# Side-chain swaps in a minibinder against a DUF4398 domain-containing protein

The starting design is a helical minibinder of 87 residues, which lays its second and third helices against a largely helical site on a DUF4398 domain-containing protein from Cytophagales. All structures here are predictions, and every change in binding is computed from them rather than measured.

Target sequence, possibly one domain of the protein: MKITNKLIGALIIGMVGMTSCADVPQTEIDAATAAIETAKVAGAEVYVTEQYNALNDSMAVAMASLEEQKSKFFKKYTKTVEKLNNVTAMANEVSASTEATKEAVKAEILASMEEVQTLVAQGRQLITEAPKGKEGTTALEAIKTELDVVEASITESNTMFQNGELKPSLAKVKVAKEKASTINTELTEVISKYKAAPRRK

Starting design: SPEARRRVEFLLRESREALAAVTTPEALALVEEQLIWLEMLFRRVRRADANPGDEEGAAMTKSDLDKLEVDQMAKIPEILLDDAAAN

The site is built from target residues between A130 and K201, so every lower number below belongs to the binder. On binder helix 2, I36, W37 and M40 cover a mostly hydrophobic patch that includes the target's L140, I143, V190 and Y194. Salt bridges border this patch, joining binder E32 to target R199, E39 to K193, R43 to E189, R44 to E146 and E186, and R47 to E186. Helix 3 runs past the target's E135, T138 and E146.

Each mutant is made from the best design so far and compared with it.

## 1. L30F

With L30F, in helix 2, computed binding stays about the same. The leucine only grazes target E135, and the phenylalanine finds no lasting partner, while binder K75 loses its contact with E135. The larger ring seems to have no surface to cover here, and L30 is retained.

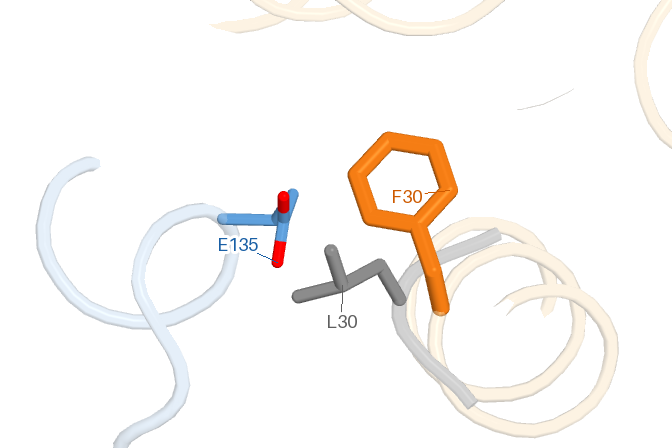
The L30F swap, with the old side chain in gray, the new one in orange and target E135 in blue. Throughout, dashed lines are the polar contacts of just the one model drawn; the text counts only contacts that most of the models share.

## 2. E39K

The helix 2 swap E39K sends computed binding down. E39 forms a salt bridge with target K193, and a lysine would put two positive charges where a complementary pair had been. This is a plausible cause, although the mutant cannot be placed on the target reliably enough to read its contacts. The glutamate stays.

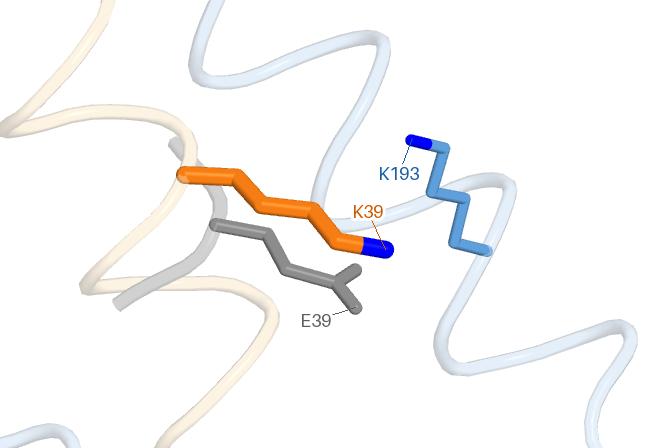
The E39K swap beside target K193.

## 3. L19R

When L19R is made in helix 1, computed binding goes up by a large margin. Neither side chain holds a steady contact with the target, so direct contacts do not explain the gain. The binder does shift: Q34 gains a hydrogen bond to target E135, W37 also meets E135, and L41 reaches A139. Meanwhile, E32 loses its salt bridge to R199, D71 its hydrogen bond to T138, and K75 its contact with E135. The effect is probably indirect, perhaps through the way the binder's helices settle together. L19R is carried forward.

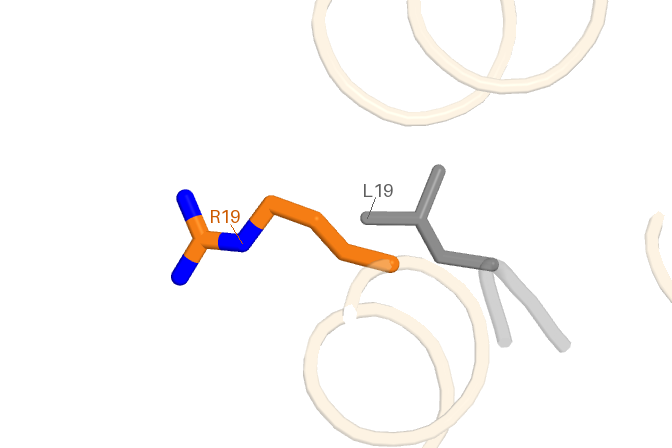
The L19R swap, with no target residue near enough to be drawn.

## 4. D64L

D64L, in helix 3, makes computed binding go up. In the best design so far the aspartate rests against target T138, and in the starting design it lies near the like charge of E146. The leucine lightly brushes A139, A142 and E146.

The binder shifts again, bringing W37 against target I143 and both L30 and E33 against E135. W37 leaves A130 and P131, and Q34 loses its hydrogen bond. A neutral, helix-favoring side chain may suit this partly nonpolar, partly acidic surface better than a carboxylate, which is costly to shield from water. D64L joins L19R.

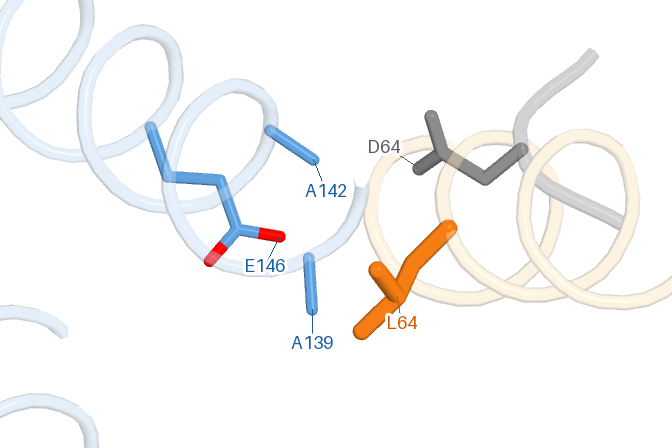
The D64L swap with target A139, A142 and E146, the old binder laid onto the new pose.

## 5. W37F

After W37F in helix 2, computed binding is essentially unchanged. Phenylalanine keeps the tryptophan's contacts with target G136, A139, L140 and V190 but no longer reaches I143, which binder M40 now covers. Elsewhere, Q34 regains its hydrogen bond to E135 and M60 leaves V149. A smaller aromatic ring appears sufficient for this patch, but it brings no advantage and W37 remains.

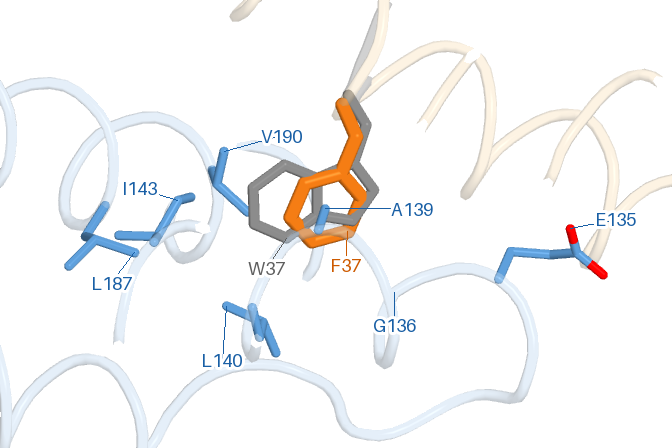
The W37F swap among target E135, G136, A139, L140, I143, L187 and V190.

## 6. K75H

The next mutant carries K75H in helix 3, and its computed binding goes up. The lysine donates a hydrogen bond to the backbone of target K134 and lies against E135. Histidine lies against both residues and hydrogen-bonds to E135 instead. Its compact polar ring may fit this end of the target helix with less loss of freedom than a flexible lysine.

Other contacts move as well. E32 meets P198, Q34 hydrogen-bonds to E135, W37 trades I143 for A130, and L30 and E33 come away from E135. K75H is kept alongside L19R and D64L.

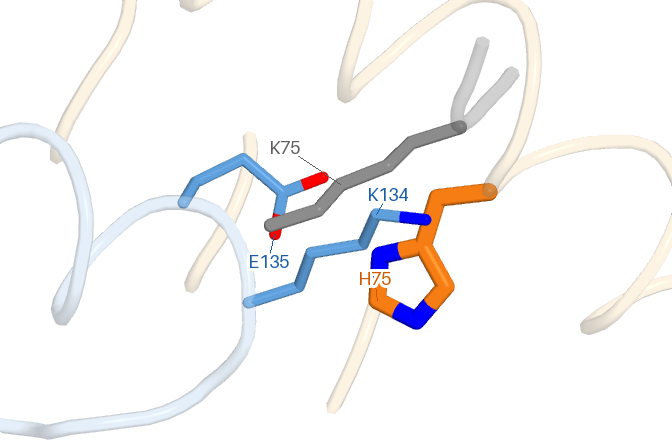
The K75H swap next to target K134 and E135.

## 7. D71V

D71V, a turn earlier in helix 3, leaves computed binding about level. The aspartate touches target K134 and hydrogen-bonds to T138, whereas valine sits against K134, E135 and T138 without that bond. Binder K67 also leaves T138, L28 meets P198, and E33 gains a hydrogen bond to the G136 backbone while approaching the like charge of E135. Gains and losses may roughly cancel, and the swap is not kept.

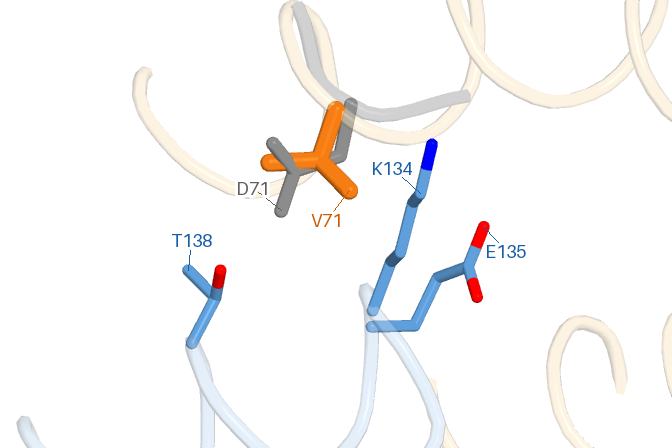
The D71V swap with target K134, E135 and T138.

## 8. E32K

Reversing a helix 2 charge with E32K makes little difference to computed binding. In the best design so far, E32 leans on target P198 and lacks its original salt bridge to R199. The lysine just skims A197 and P198, and binder R43 pairs with E189. With no ion pair to break, the sign of the charge at position 32 seems unimportant. E32 is retained.

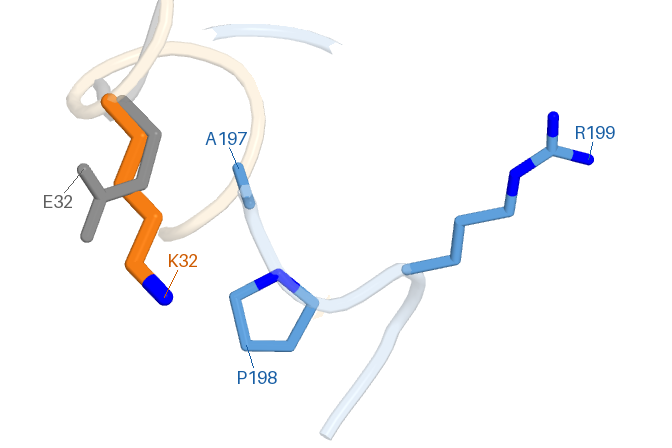
The E32K swap near target A197, P198 and R199.

## 9. R19M

R19M returns to helix 1, and computed binding holds steady. The arginine has only a glancing contact with target K201, the methionine has no stable one, and binder E32 slips off P198. Since uncharged methionine does about as well, the gain from L19R is unlikely to depend on positive charge. It may come from replacing branched leucine with a longer, more flexible side chain. R19 stays.

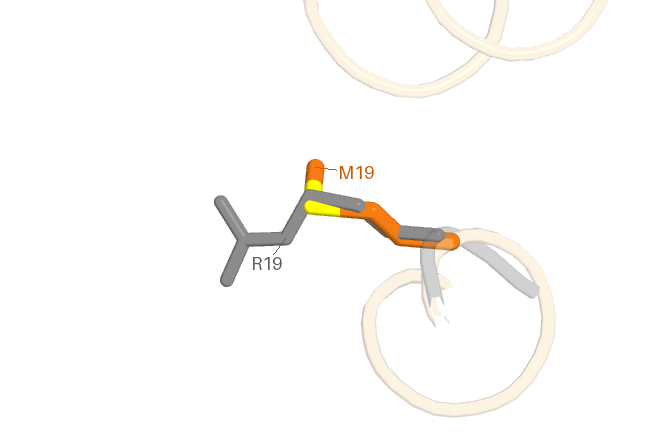
The R19M swap, with no target residue close enough to show.

## 10. I36W

Enlarging a helix 2 side chain with I36W has no clear effect on computed binding. Isoleucine contacts target V190, K193 and Y194. Tryptophan keeps K193 and Y194 and extends to P131 and A197, but both it and binder M40 lose V190. E32 also leaves P198, while R43 pairs with E189. The extra bulk seems to relocate the packing without improving it, and I36 remains.

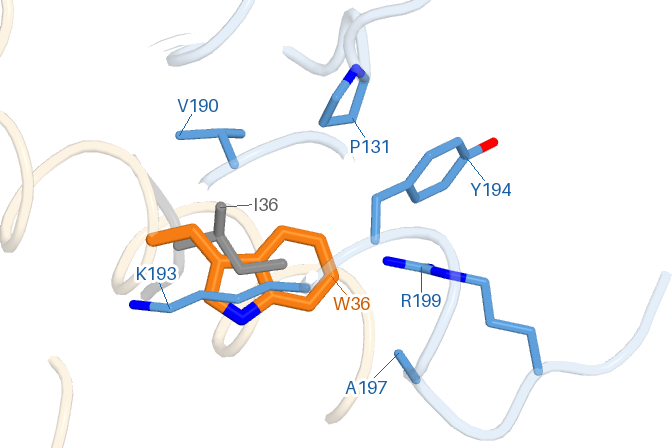
The I36W swap among target P131, V190, K193, Y194, A197 and R199.

## 11. E33I

For E33I, also in helix 2, computed binding is much as before. The glutamate lies against target P131 and accepts a hydrogen bond from the backbone of G133. Isoleucine cannot make that bond, but touches both P131 and Y194, while binder W37 exchanges P131 for I143. Added nonpolar contact may compensate for the lost polar one. The swap is set aside.

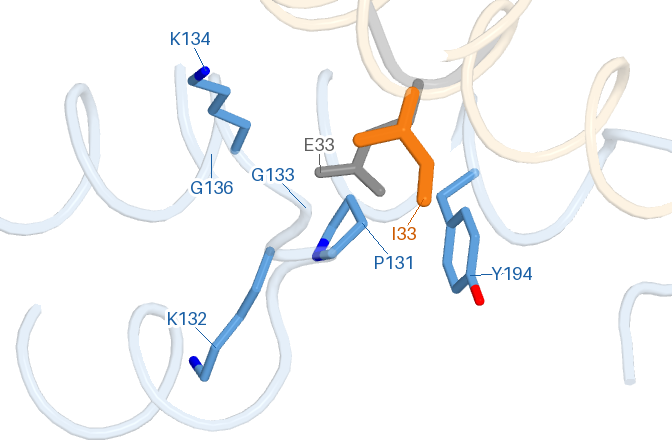
The E33I swap with target P131, K132, G133, K134, G136 and Y194.

## 12. Q34I

At the neighboring position, Q34I scarcely moves computed binding. Glutamine both touches and hydrogen-bonds to target E135, and isoleucine preserves only the touch. Binder R43 again pairs with E189. The hydrogen bond appears to contribute little on balance, as often happens when water can satisfy the same groups. Q34 is retained.

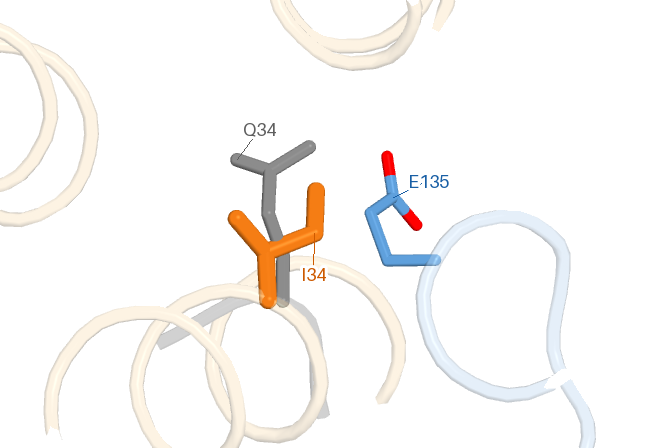
The Q34I swap beside target E135.

## 13. E78D

Shortening a helix 3 side chain with E78D leaves computed binding about where it was. The glutamate only just reaches target K134, and the aspartate makes no persistent contact. The bridge between binder R43 and target E189 appears here too. Position 78 seems too peripheral for the lost reach to matter, and E78 stays.

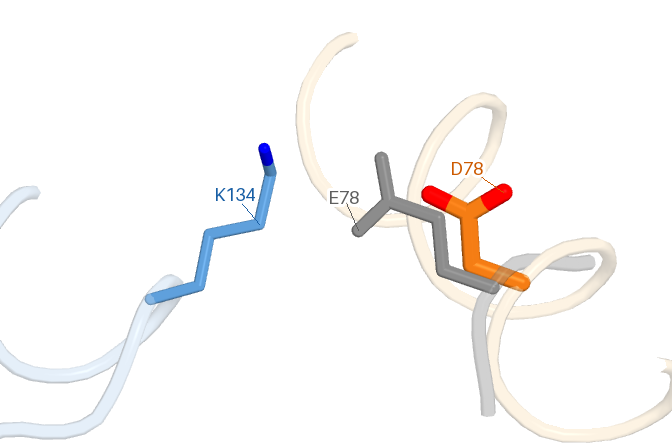
The E78D swap near target K134.

## 14. T23D

With T23D, in the loop between binder helices 1 and 2, computed binding shows no real change. Threonine grazes target K201, but aspartate forms no steady contact despite its complementary charge. Elsewhere, L28 meets P198, E33 hydrogen-bonds to the G136 backbone and R43 pairs with E189. K201 ends the target chain shown and may be too mobile to hold a salt bridge. T23 is kept.

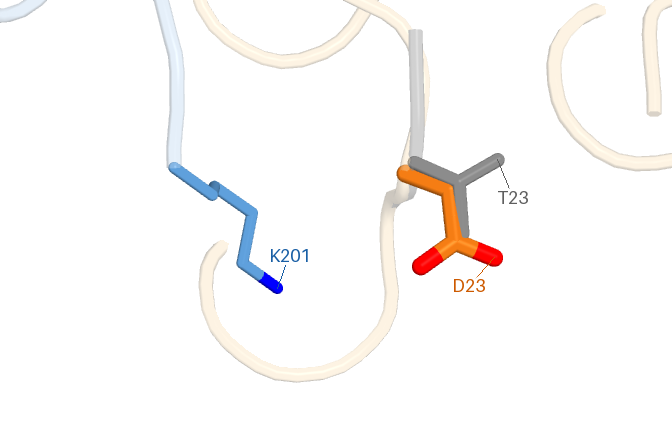
The T23D swap near target K201.

## 15. V22S

V22S alters the same loop, and computed binding goes down. The backbone of V22 hydrogen-bonds to target K201, whereas the serine has no lasting contact. Binder E32 loses P198, W37 loses A130, and E33 moves from P131 toward G133, E135 and G136.

Serine has the same backbone groups as valine, so the loss of the bond is presumably a matter of conformation. The branched, nonpolar valine may hold the loop in a shape that presents its backbone to the target. V22 remains.

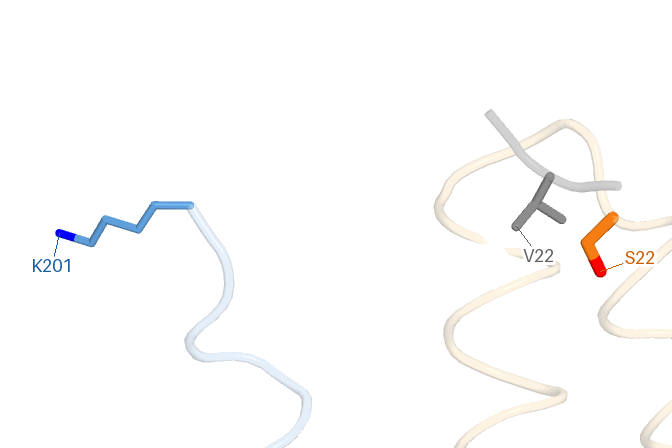
The V22S swap with target K201.

## 16. R43G

Removing a helix 2 side chain through R43G leaves computed binding roughly unchanged. In the best design so far, the arginine sits near the like charge of target K193. Glycine makes no stable contact, while binder R47 settles against E186 and E32 leaves P198. Relief of repulsion could offset glycine's usual cost in a helix, or the arginine may simply contribute little. The swap is not carried forward.

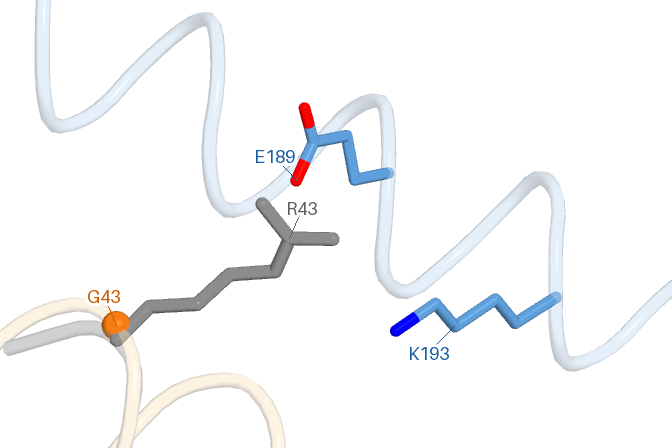
The R43G swap with target E189 and K193.

## 17. Q34T

Q34T, in helix 2, gives about the same computed binding. Threonine reproduces both the glutamine's contact with target E135 and its hydrogen bond, while R43 gains E189 and E32 loses P198. Together with Q34I, this suggests that the position accepts varied side chains able to rest against E135. Q34 stays.

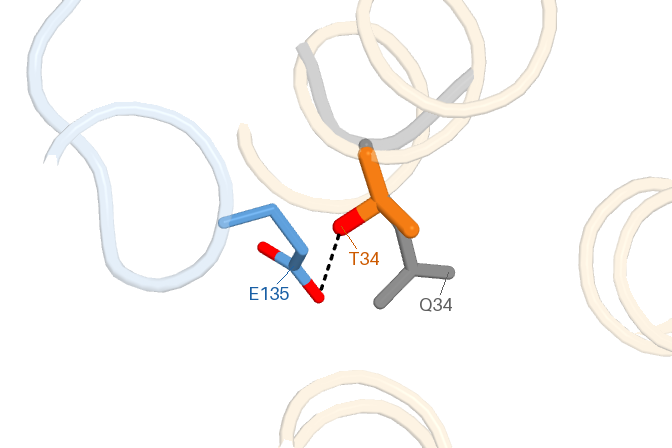
The Q34T swap next to target E135.

## The best design and what the target favors

The best design overall carries L19R, D64L and K75H, and its computed binding is far above that of the starting design.

Final sequence: SPEARRRVEFLLRESREARAAVTTPEALALVEEQLIWLEMLFRRVRRADANPGDEEGAAMTKSLLDKLEVDQMAHIPEILLDDAAAN

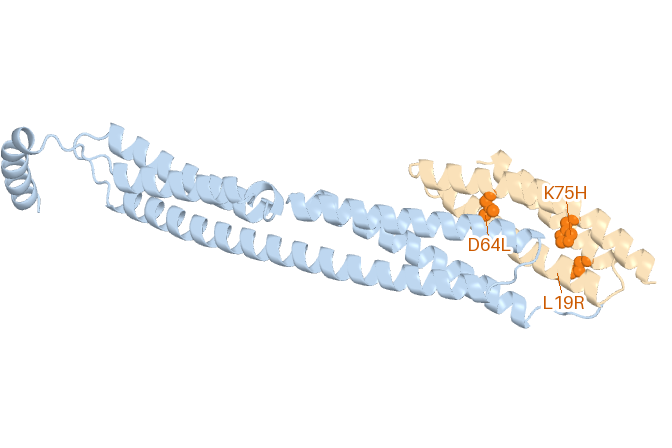
The whole final complex, with the target in pale blue, the binder in pale orange and the side chains that differ from the start as orange spheres.

The predictions favor a hydrophobic center on binder helix 2, where I36, W37 and M40 cover the target around L140, V190 and Y194. Phenylalanine serves about as well at 37, and extra bulk at 36 adds nothing evident. Complementary charges border this center: E39 faces target K193, while R44 and R47, neither of which is varied here, face the acidic surface formed by E146 and E186.

On helix 3, the predictions prefer nonpolar leucine to aspartate at 64, beside target A139, and a histidine ring to lysine at 75, against K134 and E135. They also favor residues that seem to act indirectly, namely arginine or methionine over leucine at 19 and valine over serine at 22. Binder positions 23, 30, 32, 33, 34, 43, 71 and 78 tolerate the swaps tried without a predicted gain. The choices to avoid, by these predictions, are leucine at 19, a small polar side chain at 22, a positive charge at 39 and an acidic aspartate at 64.